# Reshaping a nanobody against signal peptidase I

The starting design is a 121-residue nanobody set against an exposed strand of its target, signal peptidase I from a Dehalococcoidia bacterium. All structures and outcomes here come from computer prediction, and real binding may differ.

Target sequence: MFAQKVIQLSTRLHHWIQGKRFRTISVKGNSMAPSFSNGTRISIDRNRYKMDRPILGDVVVFTHPGVKQTTFLKRIVGLPGDLIELKRERIFVNNQPVTANAKGPIGHSHLLDLMWTLERDEYFVLGDNTSDSLDSRRLGPIKLSWILGKVW

Starting nanobody: QVQLVESGGGLVQAGDSLRLSCAASGLTISDYIMGWFRQAPGREREFVASISSPSSPYYGTDSVKGRFAISRDNAKNTMYLQMNSLKPEDTAVYYCAARNARMVGSPYLYWGQGTQVTVSS

This is the structural model for those sequences.
């Protein structure tokens, strides 16, 4: 009886932890290519940011209030306190160009240079495939509360 | 129409203090993240400080932290930058800027024309 009860409880706790912490999803689209190709299955740690904050280079899953029914997969390139500049379609973080935003498409654009200073709950994200990614260049910084988890 | 107008710049000596003001019209500063930026000749624009509601202030570099203090007076719709122990390296045009705190993802969209601060040695 004791051994069977202990095994049953441990099994239920394990299933509860697994169901609460990790989730497997399939990558849709090419915004994180070549790091994560379309159709790749990835594991998301849903508890990573309960006690910790995102760090530079983390790949995160989030939702955005301005884009309904869509779950995004992007890389953290800007942290709270960072100065973010979009100049001539390039991203600079604290005056340093971000390699994930290598010189890309030519925009002969009179677009104003854009600047953000990231608040304590804000992060800046880019897709690894900079030419085919809807990310913070269009959406602006994302909120910590929108992040569902970190790629394991 | 939104206007941000800086004032309070001028020529001062090293060690002096100066208070910059940013008077806003066409927006309510308590709804915005308000920021100070500066640009010295031949240099890129640099973040100095920001303040948002109901936030604490945020400062760009250790060299301004402890010497500069950002504040606002919502009743006057005016933001301030108190600059103490000024150094020649603080010489720049100082700009105020506003970022809509309630608009998701908004950058600093509104900028003043700037006020010159010159600190002689």
């Amino acid at each position: 009886m004791f051994a069977q009860k202990v095994i049953q409880l441990s099994t239920r706790l394990h299933h509860w932890i697994q169901g609460k912490r990790f989730r497997t999803i399939s990558v849709k689209g090419n915004s994180m290519a070549p790091s994560f190709s379309n159709g790749t299955r990835i594991s998301i740690d849903r508890n990573r940011y309960k006690m910790d904050r995102p760090i530079l280079g983390d790949v995160v899953v989030f939702t955005h209030p301005g884009v309904k029914q869509t779950t995004f997969l992007k890389r953290i390139v800007g942290l709270p306190g960072d100065l973010i500049e979009l100049k001539r379609e390039r991203i600079f973080v604290n005056n340093q160009p971000v390699t994930a935003n290598a010189k890309g498409p030519i925009g002969h654009s009179h677009l104003l240079d854009l600047m953000w200073t990231l608040e304590r709950d804000e992060y800046f994200v880019l897709g690894d495939n900079t030419s085919d990614s809807l990310d913070s260049r269009r959406l602006g910084p994302i909120k910590l509360s929108w992040i569902l988890g970190k790629v394991w | 129409q939104v206007q941000l107008v800086e004032s309070g710049g001028g020529l001062v000596q090293a060690g002096d203090s100066l208070r910059l003001s940013c008077a806003a019209s066409g927006l309510t500063i308590s709804d915005y993240i308000m920021g100070w930026f500066r640009q010295a000749p031949g240099r890129e624009r640099e973040f100095v400080a920001s303040i948002s509601s109901p936030s604490s202030p945020y400062y760009g570099t250790d060299s301004v932290k402890g010497r500069f203090a950002i504040s606002r007076d919502n009743a006057k719709n005016t933001m301030y930058l108190q600059m103490n122990s000024l150094k020649p390296e603080d010489t720049a045009v100082y700009y105020c800027a506003a970022r809509n705190a309630r608009m998701v993802g908004s950058p600093y969209l509104y900028w003043g024309q700037g006020t010159q601060v010159t600190v002689s040695s």

Residues are numbered sequentially along each chain, with no antibody numbering scheme. The nanobody's CDR3 loop lies along the target strand from Leu114 to Thr117, while its framework residues Phe37, Phe47 and Trp111 cover the target's Met115 and Thr117. CDR1 and CDR2 meet the adjoining target loop at Glu119. Salt bridges join the binder's Glu44 to the target's Lys87, and the binder's Arg99 to the target's Glu122.

Each trial alters the best design so far, called the template, and is compared with it. Changes always refer to the binder.

1. How do V104I and Y108R rate as a modification to binding? Very harmful, the prediction says. In the template's CDR3, Val104 rests against the target's Pro65 and Trp146. Tyr108 pairs its backbone with the target's Met115, lies against Trp116 and Thr117, and hydrogen bonds to Thr117. The variant has no reliable placement on the target. Trading that well-connected ring for a flexible, charged arginine is a plausible cause, though the larger isoleucine could contribute too.

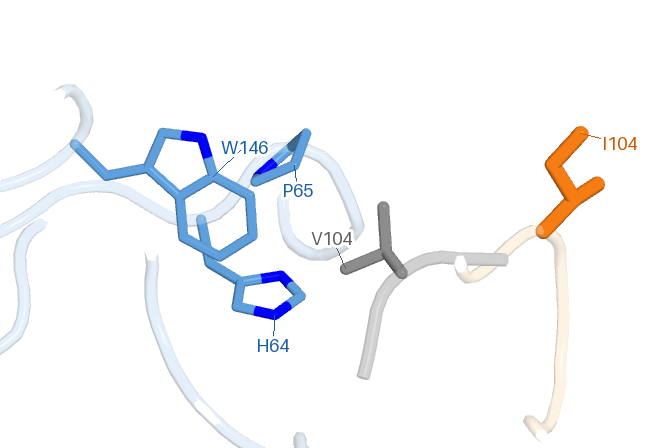
V104I near the target's His64, Pro65 and Trp146, overlaid on the template's pose, with the old side chain gray, the new one orange and target residues blue. Dashes in these pictures mark polar contacts in a single prediction; the discussion ignores those that don't recur across predictions.

2. What do S56N and G105Y do to the interaction? They are predicted to loosen it greatly. Ser56 in CDR2 only grazes the target's Arg120, whereas Gly105 in CDR3 makes a backbone hydrogen bond to the target's Trp116. No convincing complex emerges with both replaced. Glycine fits tight spaces and adopts backbone angles that other residues resist, so tyrosine may disrupt the loop, but its effect cannot be separated from the asparagine's.

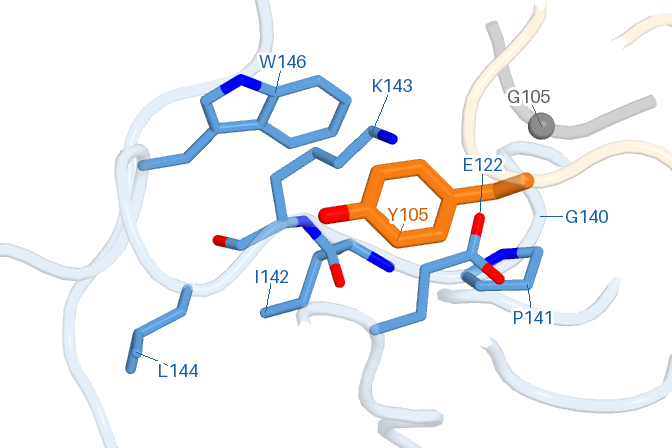
G105Y overlaid on the template's pose, with the target's Glu122, Gly140 to Leu144 and Trp146.

3. Is it true that S106D would favor binding? No, it is expected to disfavor it. Ser106 in CDR3 makes only glancing contact with the target's Trp116, yet with aspartate there the binder's position becomes uncertain. That faint contact does not explain the loss. The residue lies between two binder residues that do engage Trp116, so an effect on loop shape is possible.

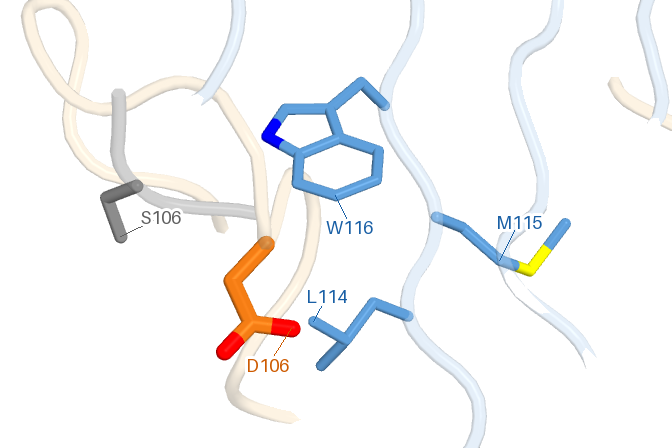
S106D overlaid on the template's pose, beside the target's Leu114, Met115 and Trp116.

4. Is S106I tolerated without loss of affinity? No, predicted affinity falls sharply. The same lightly touching serine now becomes a branched, hydrophobic residue, and again no dependable pose results. Isoleucine restricts the backbone more than serine does, which might strain this stretch of CDR3. Being close to a target tryptophan is evidently not enough to make a position suit a greasy side chain.

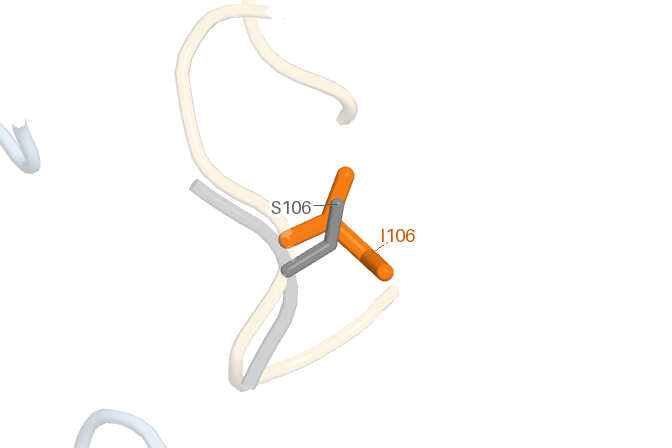
S106I, with no target residue near enough to be drawn.

5. Do Y58E and S106K leave affinity intact? No, computed affinity drops. Tyr58 in CDR2 leans on the target's Gly81 and hydrogen bonds to its backbone, while Ser106 merely brushes the target's Trp116. The variant cannot be placed with confidence. Glutamate would be a poor substitute for a ring covering an uncharged surface, but lysine at 106 may be just as responsible.

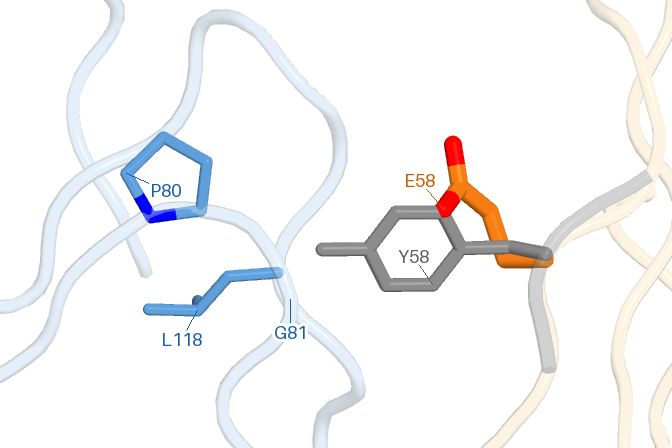
Y58E with the target's Pro80, Gly81 and Leu118.

6. Would the P107A variant be a stronger or a weaker candidate? Weaker, by the prediction. Pro107 in CDR3 nestles against the target's Leu114 and Trp116, and the alanine version finds no trustworthy pose. Proline probably does two jobs here, offering a nonpolar ring to hydrophobic neighbors and holding the loop's backbone in shape. Alanine supplies less surface and less rigidity.

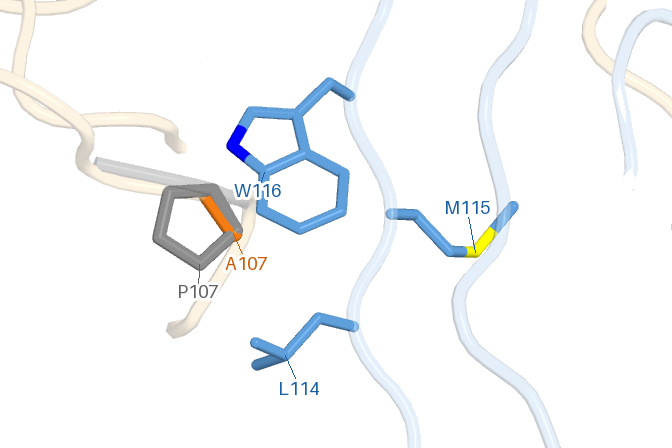
P107A with the target's Leu114, Met115 and Trp116.

7. How does I33S rate as a modification to binding? Beneficial, most likely, going by the model. Ile33 in CDR1 presses a hydrocarbon side chain against the target's Glu119, and serine replaces that contact with a hydrogen bond. A small hydroxyl seems a better partner for a carboxylate. Elsewhere, the binder's Arg99 gains packing against the target's Trp116, and Tyr108 against Met115, suggesting a closer fit overall. I33S enters the template.

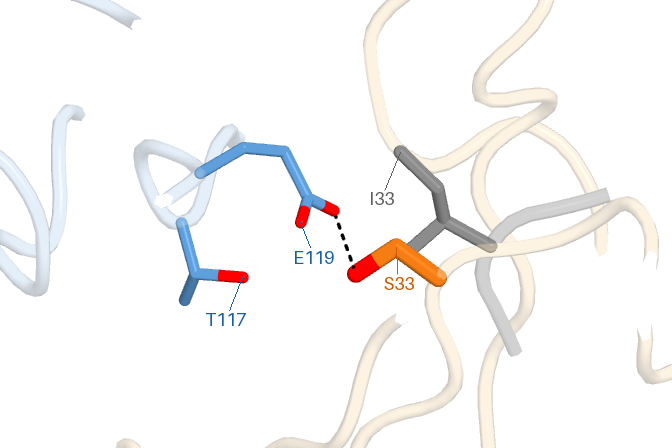
I33S with the target's Thr117 and Glu119.

8. What does Y58L do to the interaction? It tightens it, in the prediction. In the current template, Tyr58 sits against the target's Gly81 and hydrogen bonds to the backbone of Arg120. Leucine keeps the Gly81 contact and gives up the hydrogen bond, which therefore appears dispensable. A compact nonpolar side chain may fit this surface more comfortably, although no new contact accounts for the gain. Y58L is carried forward.

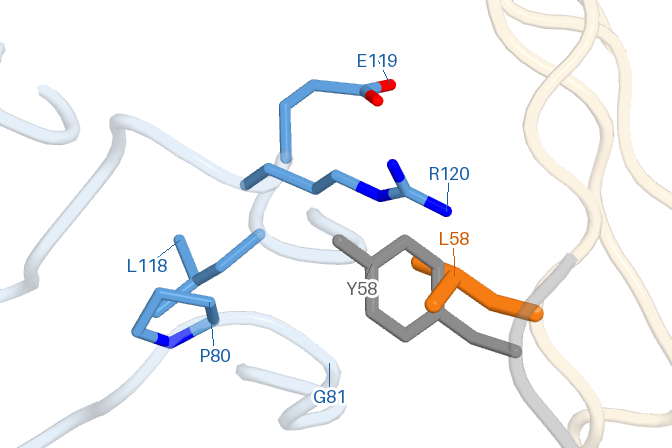
Y58L with the target's Pro80, Gly81 and Leu118 to Arg120.

9. Is it true that S52N and P107T would favor binding? No, they are predicted to disfavor it strongly. Ser52 in CDR2 hydrogen bonds to the target's Glu119, and Pro107 covers the target's Leu114 and Trp116. With both changed, the complex is too uncertain to read. Losing proline fits the result with alanine in trial 6, but asparagine may also be too long to reproduce serine's bond.

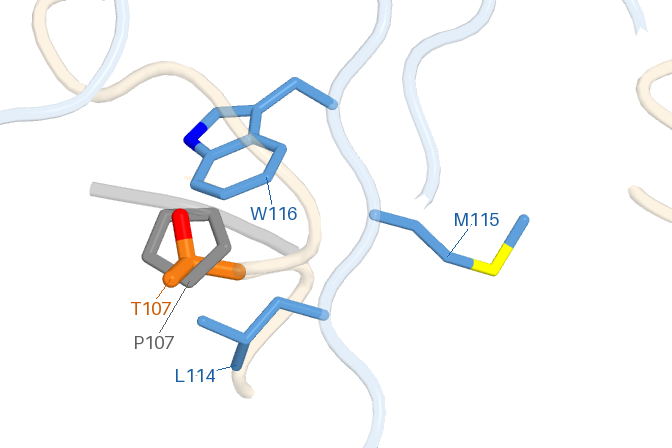
P107T overlaid on the template's pose, beside the target's Leu114, Met115 and Trp116.

10. Are S33I and S52L tolerated without loss of affinity? No, much of the modelled affinity is lost. Both serines donate hydrogen bonds to the target's Glu119, and neither replacement can do so. The variant has no credible pose. Surrounding a carboxylate with hydrocarbon would cost it access to water while offering no polar partner in return, a likely problem for this pair.

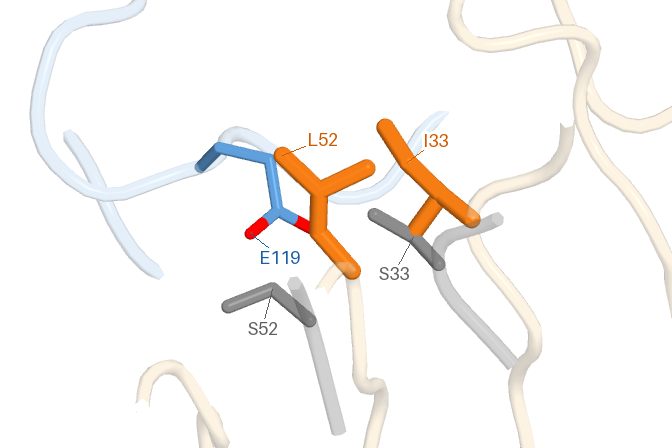
S33I and S52L with the target's Glu119.

11. Do V104R and S106D leave affinity intact? Better than intact: predicted affinity increases. Val104 lies against the target's Trp146, while arginine in its place just reaches Leu139. Ser106, which in this template has a backbone hydrogen bond to the target's Trp116, gives way to an aspartate that only skims it. These thinner contacts do not explain the gain. S106D alone fared worse in trial 3, so the accompanying arginine or the updated template probably matters. Both changes join the template.

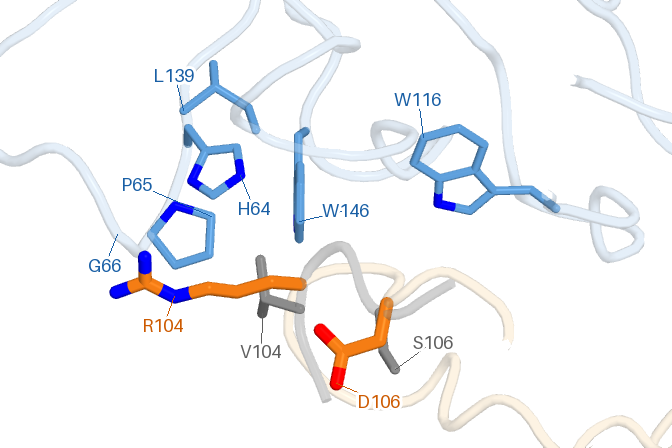
V104R and S106D with the target's His64 to Gly66, Trp116, Leu139 and Trp146.

12. Would the variant with S33N and S52T be a stronger or a weaker candidate? Much weaker, the model suggests. Asparagine at 33 retains the hydrogen bond to the target's Glu119 and also presses against it. Threonine at 52 packs against the same glutamate, which Ser52 now touches only lightly. More contact thus comes with a poorer outcome. The space around Glu119 may be too tight for this bulkier pair, even though both are polar.

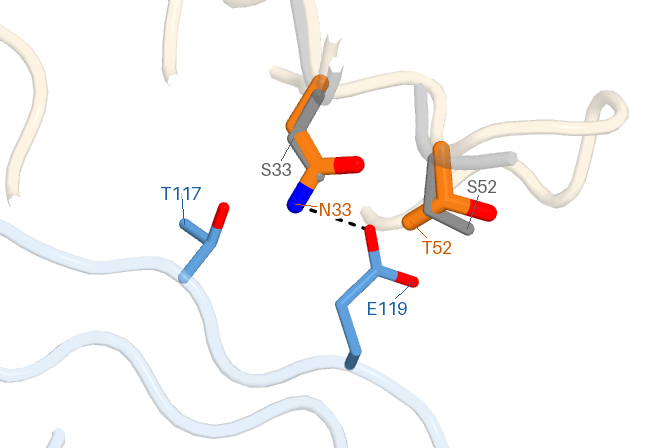
S33N and S52T with the target's Thr117 and Glu119.

13. How do R99Q and A101T rate as a modification to binding? Very harmful, according to the prediction. In CDR3, Arg99 forms the salt bridge with the target's Glu122, and Ala101 makes a backbone hydrogen bond to the target's Lys143. The variant settles into no clear position. Neutral glutamine cannot preserve the charge pairing, which is a likely cost, though threonine's branch could also disturb the nearby backbone.

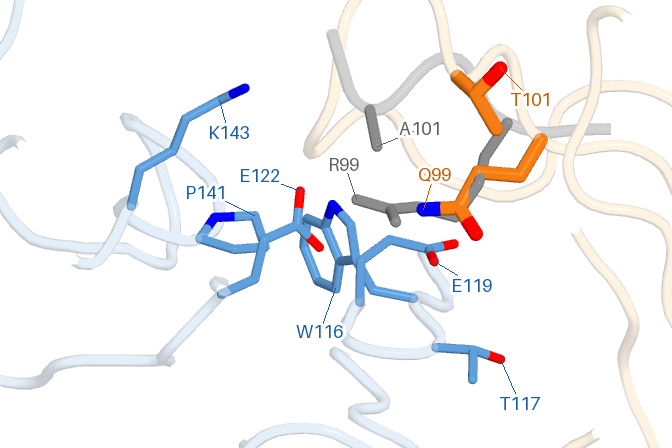
R99Q and A101T with the target's Trp116, Thr117, Glu119, Glu122, Pro141 and Lys143.

14. What does M103G do to the interaction? Nothing notable, as the predicted interaction holds. Met103 in CDR3 is only fleetingly in contact with the target's Trp146, and glycine is similarly marginal beside Lys143 and Trp146. Removing the whole side chain makes little difference, so it seems to contribute little to the interface. The template keeps its methionine.

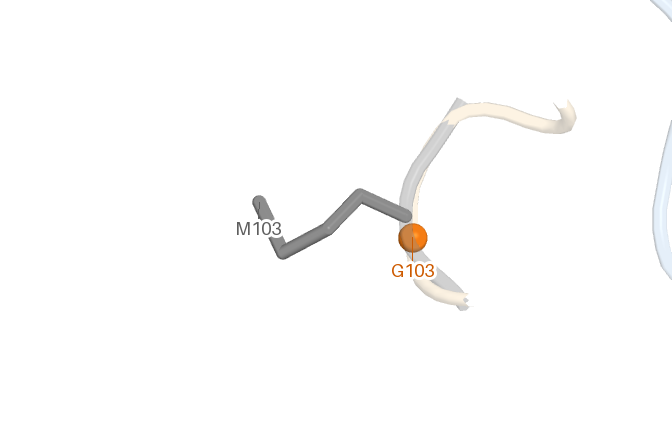
M103G, with no target residue within drawing range.

15. Is it true that S33I and R99K would favor binding? No, they are expected to disfavor it heavily. Ser33 hydrogen bonds to the target's Glu119 and Arg99 pairs with the target's Glu122, but the variant yields no reliable arrangement. Lysine keeps the positive charge while lacking arginine's reach and flat, hydrogen-bonding tip. Since isoleucine also undoes the favorable change from trial 7, this does not establish that lysine alone would be harmful.

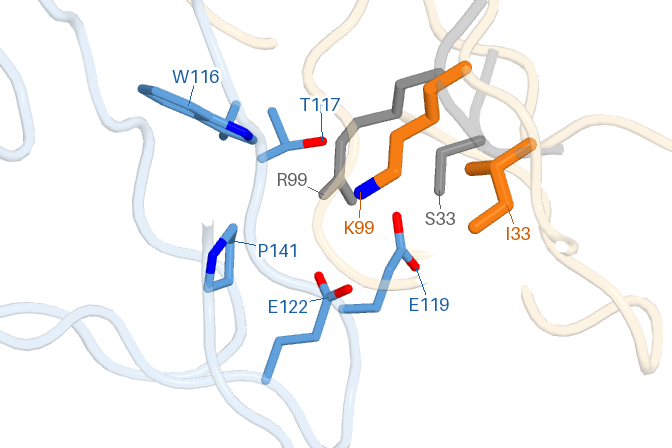
R99K and S33I with the target's Trp116, Thr117, Glu119, Glu122 and Pro141.

16. Are S56D and A101Y tolerated without loss of affinity? Yes, and computed affinity even improves. Ser56 by now hydrogen bonds to the target's Arg120, whereas aspartate touches it only faintly, with no salt bridge despite the opposite charges. Tyr101 keeps alanine's backbone bond to the target's Lys143 and adds packing against Glu119. Nearby, the binder's Pro54 and Ser55 gain hydrogen bonds to Arg120, and Ser55 also bonds to Glu119. The benefit may come from the added ring, a resettled CDR2 or both, and the two changes are kept together.

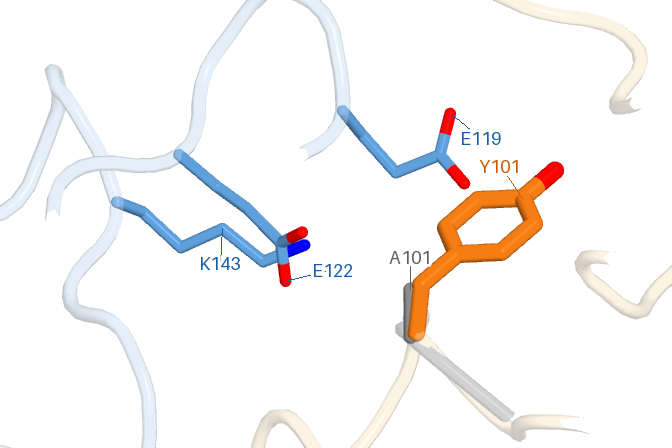
A101Y with the target's Glu119, Glu122 and Lys143.

The best design overall is the one from trial 16, carrying I33S, S56D, Y58L, A101Y, V104R and S106D. It is predicted to bind far better than the starting nanobody, with a confidently modelled interface.

Final nanobody: QVQLVESGGGLVQAGDSLRLSCAASGLTISDYSMGWFRQAPGREREFVASISSPSDPLYGTDSVKGRFAISRDNAKNTMYLQMNSLKPEDTAVYYCAARNYRMRGDPYLYWGQGTQVTVSS

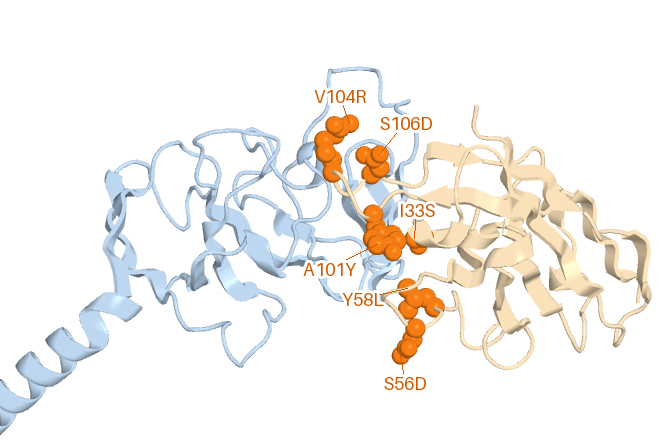
The whole final complex, with the target pale blue, the binder pale orange and side chains that differ from the start as orange spheres.

So what does this target want? Along its strand from Leu114 to Thr117, the predictions favor backbone hydrogen bonding and nonpolar cover. The binder's Gly105 and Tyr108 supply the backbone bonds, while Pro107, Tyr108 and the framework's Phe37 and Phe47 provide much of the cover. Next door, the target's Gly81 is better served by leucine than by tyrosine at binder position 58.

At the target's charged loop, the predictions favor small hydroxyl groups around Glu119, from the binder's Ser33, Ser52 and Ser55. They also support keeping Arg99 opposite the target's Glu122, and Glu44 retains its salt bridge to the target's Lys87. Tyr101 with Asp56, and Arg104 with Asp106, are favored as pairs, while the side chain at 103 appears optional.

The predictions argue against larger or hydrophobic residues at 33 and 52, replacing Pro107, and putting isoleucine or an unaccompanied aspartate at 106. Gly105, Tyr108 and Arg99 are also best left alone, although the evidence for each comes only from paired changes.